Mutating a minibinder against a YecA family protein

The target was a YecA family protein from Piscirickettsiaceae.

Target sequence: MLKAHPELESPAFIQGLLAGMVCGNGDTSETDWIKQLLEEADTKSVKESFLVALHALHGATQEGLQGADFDFNLCLPDDQVGLDWRARMLSHFCEGFLYGMGLTSQASNPLKGDPAELLEDFSQIAQMDTSGLAEASDEDEADFTELVEFVKVGVLTIHETLNPAERKPIPMDQPPTDTLH

Starting binder: MRSFGEIAIRAYEFLIRIYERALREAEEAGDDEATRALIARLRRRLAELRRRYAEQVERVERRRRRRRRRR

The predicted pose of the binder on its target:
Amino acid sequence: MLKAHPELESPAFIQGLLAGMVCGNGDTSETDWIKQLLEEADTKSVKESFLVALHALHGATQEGLQGADFDFNLCLPDDQVGLDWRARMLSHFCEGFLYGMGLTSQASNPLKGDPAELLEDFSQIAQMDTSGLAEASDEDEADFTELVEFVKVGVLTIHETLNPAERKPIPMDQPPTDTLH
Amino acid sequence: MRSFGEIAIRAYEFLIRIYERALREAEEAGDDEATRALIARLRRRLAELRRRYAEQVERVERRRRRRRRRR
């Protein structure tokens, strides 16, 4: 039964789940998230090394969500991996995010405006057929780079809208995001 | 279900709005060196987003025109 959930081996899905749970409930703890992962994997135990990795991912994700810039980094394969695989991992993030949002009390409250439109867009990304991207052009690569930026900014927008006491308007006074780890 | 190109168009539209808002806020914030540097960065980023948006819109419209004429 542990091997029945292949998406749980995807760091992008695992991170998306956390981001969705936190956006929908700002009080989500690391323990709440780990319990959810264990329930989805139908297991009571995990390797210590996996827990260490989850703890690190939790810290990095929380810092990105609480930061004052666009420096929220997604756990995606690097640019040497084919675009079809990178896009599939982005789809996994959006799937995890939608699932995590659905677990919170926010699921019983209708969303409007930007958050509602963003969740629909995330749903389209989660369902995206990535097979045509195996032979990606330079233009497809550029578009994907901006799609990743869209998802990052979209998550931050949802988080700020639903948890306004935790975040201020997005400033652009920090250096580019590729070095903040 | 939207194609990759249509999804990208939605992403560009949203990002352009966000960067336009950020630019307006920066222009209202002051006149110091850090603010002027930020404004310059936002303008460069916005110009690139608008260019890529226009290119992708054209690609999607060309594909739609071909589909309508295919008979």

All structures and changes in binding described here were predicted computationally, and none was confirmed by measurement.

1. The variant with R10Y and F14I showed a large loss of predicted affinity against the starting design. On the binder's first helix, Arg10 had formed a salt bridge with target Asp121, while Phe14 lay against target Leu118, Phe150, Val153 and Thr157. Tyrosine kept touching Asp121 but had no charge to pair with it, and the smaller isoleucine no longer reached Val153 or Thr157. The binder also shifted. Either mutation could have been responsible.

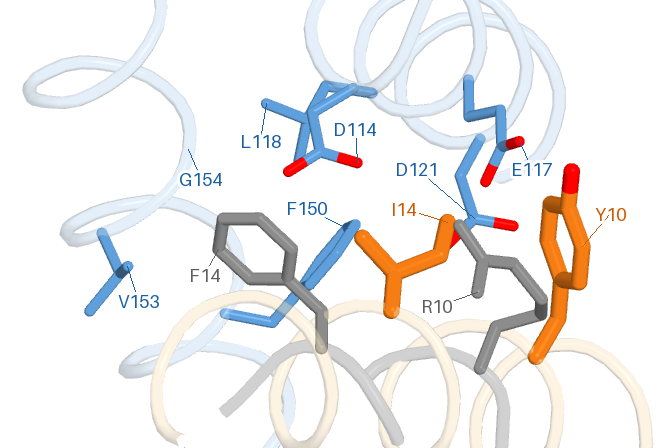
R10Y and F14I near target Leu118, Asp121 and Phe150, with old side chains in gray, new ones in orange and target residues in blue. These views use one predicted model apiece and draw its polar contacts as dashes; the text goes by what most predictions agree on, which may be fewer bonds.

2. A11S with Y12F appeared highly detrimental to predicted binding. Binder Ala11 had sat against target Leu147 and Phe150, and its neighbor Tyr12 had hydrogen-bonded to target Asp143. The pair added a hydroxyl at a greasy spot and removed one beside an acid, both plausibly costly. The variant could not be placed reliably on the target, so its contacts remained unknown.

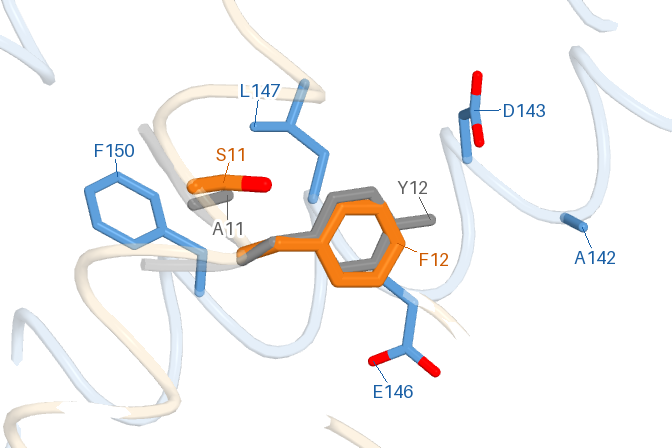
A11S and Y12F with target Asp143, Glu146, Leu147 and Phe150.

3. For Y19F with R45L, the predicted outcome was a steep drop in affinity. Binder Tyr19 had hydrogen-bonded to target Glu149 and touched Met172, whereas phenylalanine met target Phe70 instead. On the binder's second helix, Arg45 had paired with target Glu146, and leucine found no lasting partner. Both mutations removed a polar link to an acid, which probably mattered, though their effects could not be separated.

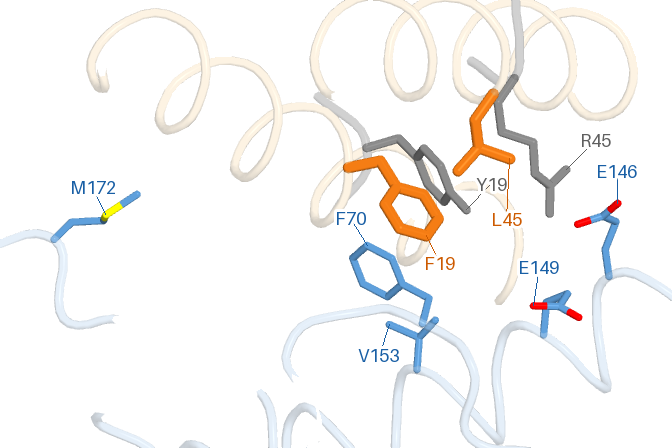
Y19F and R45L with target Phe70, Glu146, Glu149 and Met172.

4. L15I with L42G made predicted binding much weaker. Binder Leu15 had spanned target Glu146, Glu149, Phe150 and Val153, but isoleucine, which branches closer to the backbone, held only Phe150 and Val153. Glycine gave up most of binder Leu42's contact with target Met172 and may have loosened the second helix. A new backbone hydrogen bond between binder Arg2 and target Asp129 evidently did not compensate.

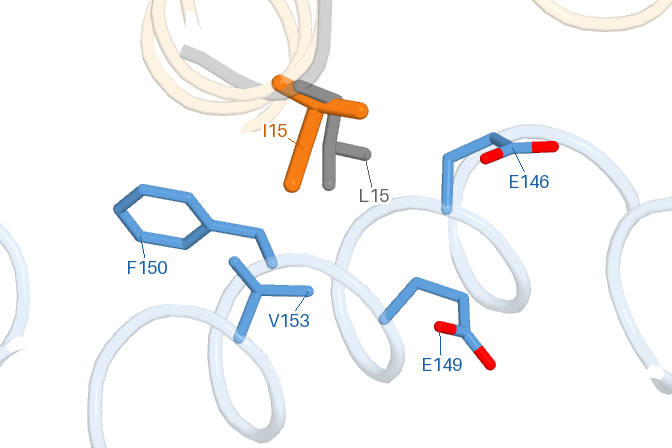
L15I with target Glu146, Glu149, Phe150 and Val153.

5. R52I alone was expected to weaken the complex greatly. Arg52, on the binder's second helix, had lain against target Glu146 and formed a salt bridge with it. Isoleucine only grazed Asp143 and Glu146, and binder Gln56 lost its hydrogen bond to target Asp143. This acidic patch seemed to prefer a long, positively charged side chain to a short hydrocarbon.

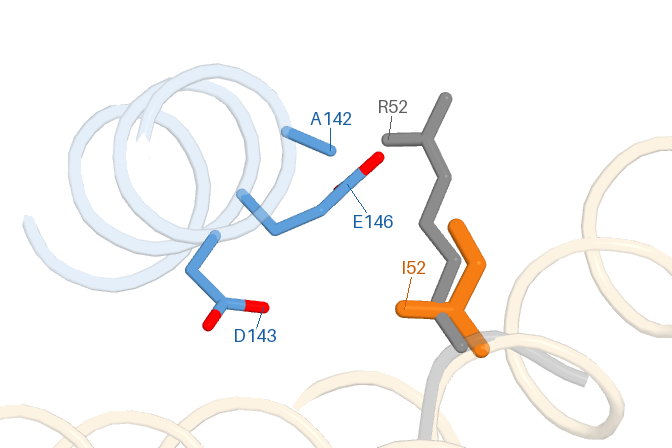
R52I with target Ala142, Asp143 and Glu146.

6. With A8Y and L15D, the predicted affinity fell sharply. Binder Ala8 had fitted against target Asp143, where a tyrosine may have lacked room. Aspartate in place of binder Leu15 would bring negative charge to a site lined by target Glu146, Glu149 and hydrophobic side chains. Both explanations were tentative, because the modelled arrangement of this complex was uncertain.

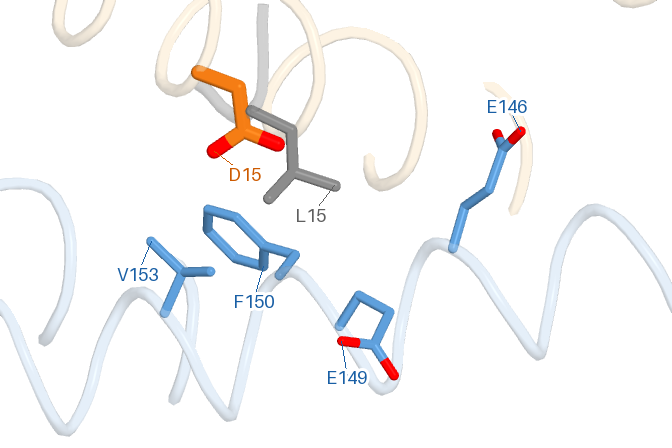
L15D with target Glu146, Glu149, Phe150 and Val153.

7. The variant with R2E and R52A lost predicted affinity. Arg2, in the binder's opening loop, had paired with target Asp121 and hydrogen-bonded to Gln124 through a backbone link. Glutamate merely brushed Gln124, and alanine at binder position 52 lost hold of target Glu146. Removing positive charge probably hurt, although the contacts did not explain why this pair cost less than R52I alone.

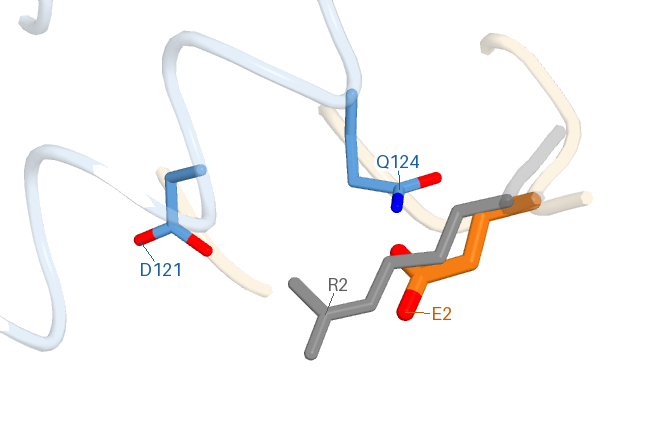
R2E with target Asp121 and Gln124.

8. L38F with R52H appeared very damaging to predicted binding. Leu38, on the binder's second helix, had touched target Met172, a contact that phenylalanine did not keep. Histidine hydrogen-bonded to target Glu146 and touched Glu149, but made no salt bridge. The binder shifted, and its Ala8, Tyr12 and Leu15 gave up packing along target Asp143 and Glu146. Histidine, shorter and mostly neutral, may have been a poor substitute for arginine, though it was not tested alone.

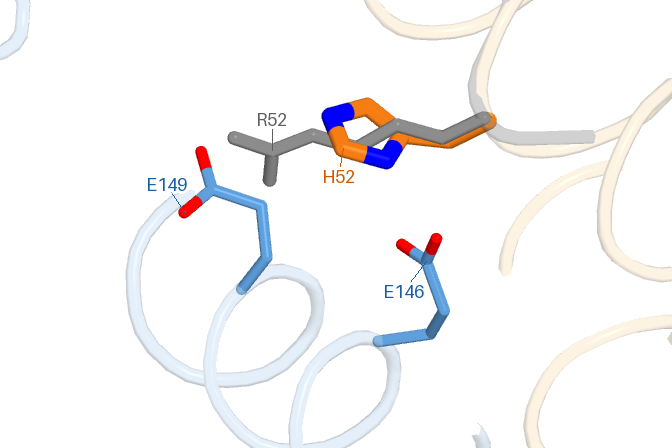
R52H with target Glu146 and Glu149, the old binder overlaid on the new pose.

9. For Y12R with R64E, the prediction was a loss of affinity. Arginine replaced binder Tyr12's hydrogen bond with salt bridges to target Asp143 and Glu146. However, binder Phe14 lost target Val153 while gaining Asp114, and binder Leu15 lost target Glu146. Binder position 64 had no persistent contact before or after, but its new negative charge may have been unwelcome near an acidic target. Added salt bridges did not guarantee a better design.

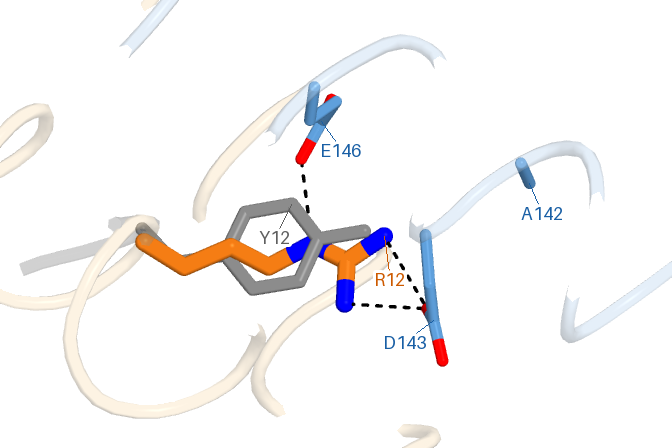
Y12R with target Ala142, Asp143 and Glu146.

10. F14L with L38N made modelled binding far weaker. Of the target residues that binder Phe14 had covered, leucine kept only Leu118, losing Phe150, Val153 and Thr157. Asparagine at binder position 38 let go of target Met172, and the binder settled in a different orientation. As with isoleucine earlier, an aliphatic side chain did not cover the same surface as the ring.

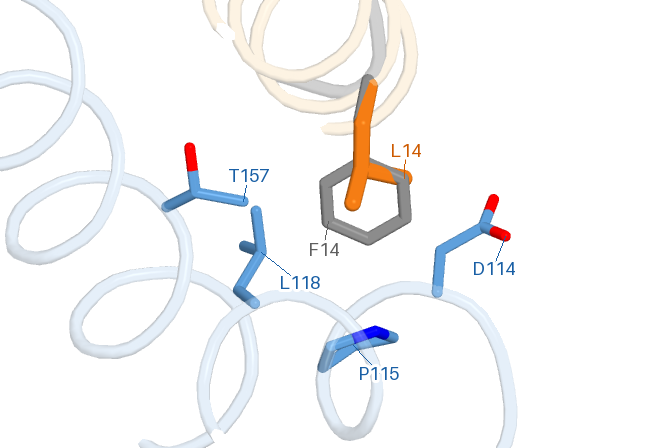
F14L with target Asp114, Leu118 and Thr157, the old binder overlaid on the new pose.

11. L38M was expected to leave the strength of the complex about unchanged. Methionine did not maintain binder Leu38's contact with target Met172, suggesting that this contact contributed little. The starting sequence remained the best design so far.

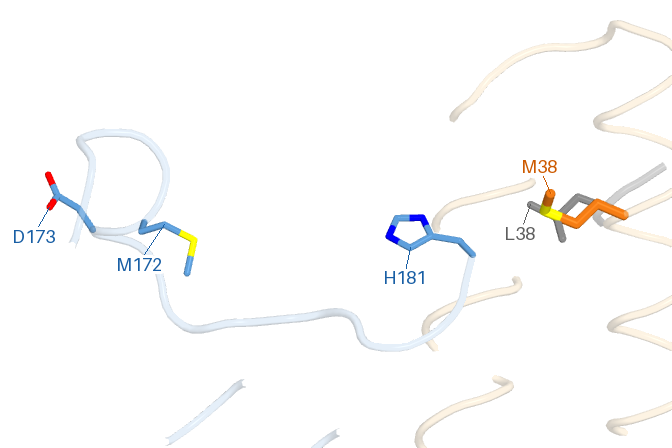
L38M with target Met172, Asp173 and His181.

12. With L38N alone, the predicted affinity stayed roughly where it was. The target Met172 contact disappeared again, and even a polar residue was tolerated, so position 38 seemed peripheral. This pointed to F14L as the main cause of the loss in variant 10. L38N was not carried forward.

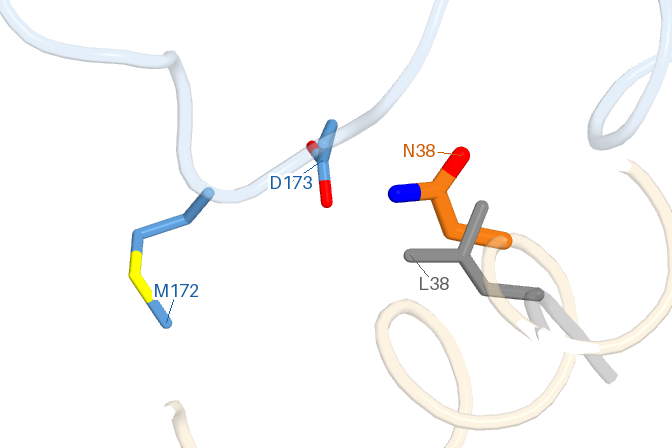
L38N with target Met172 and Asp173.

13. The variant with M1S and F4Y gained predicted affinity. Phe4, near the start of the binder's first helix, had nestled among target Met128, Leu133, Asp140, Asp143 and Phe144. Tyrosine no longer packed against Met128 or Phe144, but it hydrogen-bonded to the backbone at Asp140 and Phe144. Binder position 1 only skimmed the target as either methionine or serine. The new hydroxyl was thus the likelier cause, though it was not tested separately. Both mutations entered the best design so far.

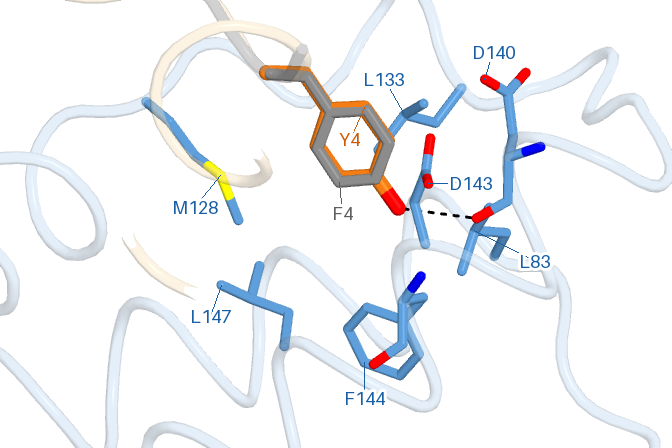
F4Y with target Met128, Leu133, Asp140, Asp143 and Phe144.

14. G5R with A11G, added to that design, appeared strongly detrimental to predicted binding. Binder Gly5 had made no lasting contact, and arginine there formed a salt bridge with target Glu146, but with the binder docked differently. Ala11 had rested on target Phe150, whereas glycine only brushed Val153 and Thr157. Losing the methyl group may have weakened both the packing and the helix, or the arginine may have drawn the binder out of place. Neither mutation was kept.

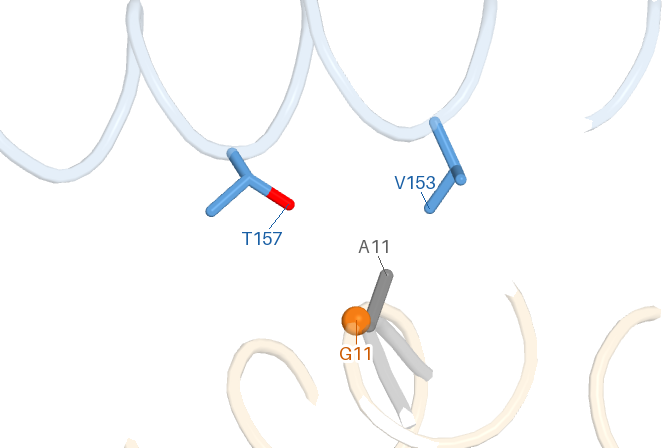
A11G with target Val153 and Thr157, the old binder overlaid on the new pose.

15. For Q56A, made on the design carrying M1S and F4Y, the predicted outcome was a gain of affinity. Gln56, on the binder's second helix, had hydrogen-bonded to target Asp143, which alanine hardly reached. Meanwhile, binder Ala11 regained contact with target Leu147. Binder Tyr12 and Arg59 still engaged Asp143, so the glutamine may have been dispensable, and alanine favors helices. The contacts did not fully explain the gain, and the mutation was kept.

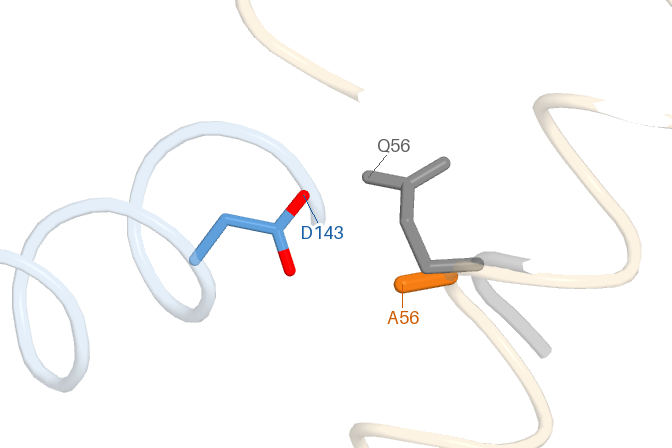
Q56A with target Asp143.

The best design overall carried M1S, F4Y and Q56A. It was predicted to bind better than the start, and its interface was modelled with confidence.

Final binder: SRSYGEIAIRAYEFLIRIYERALREAEEAGDDEATRALIARLRRRLAELRRRYAEAVERVERRRRRRRRRR

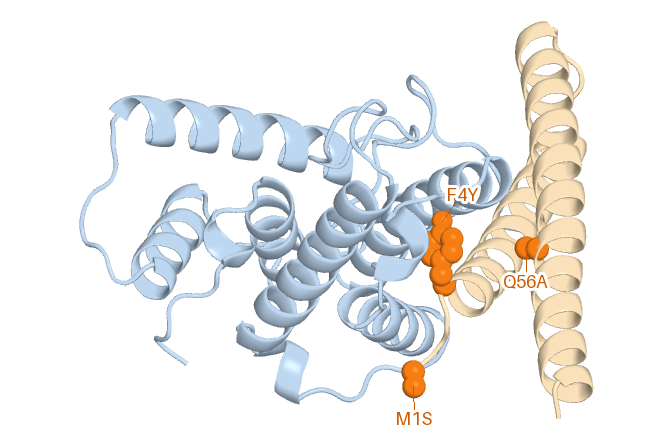
The final complex, with the target in pale blue, the binder in pale orange and the side chains that differ from the start as orange spheres.

For this target, the predictions favored a binder helix that covered a hydrophobic strip edged by acids. Binder Ile7, Ala11, Phe14, Leu15 and Ile18 lay along target Leu118, Ile125, Leu147, Phe150 and Val153. The preferred side chains were a small one at position 11, an aromatic ring at 14 and leucine at 15. Tyrosines at 4, 12 and 19 added hydrogen bonds to the target's backbone, Asp143 and Glu149, respectively.

Around that core, the predictions favored positive charge. Binder Arg2, Arg10 and Arg17 met target Asp114, Glu117 and Asp121, while Arg45, Arg52 and Arg59 met Glu146 and Asp143. Position 38 tolerated methionine or asparagine, and position 56 did better as alanine. The changes to avoid were shrinking Phe14 and replacing Arg52 with a short hydrophobic residue. On the weaker evidence of paired mutations, the predictions also disfavored adding acids, stripping hydroxyls from the interface tyrosines, and introducing glycine into the helices.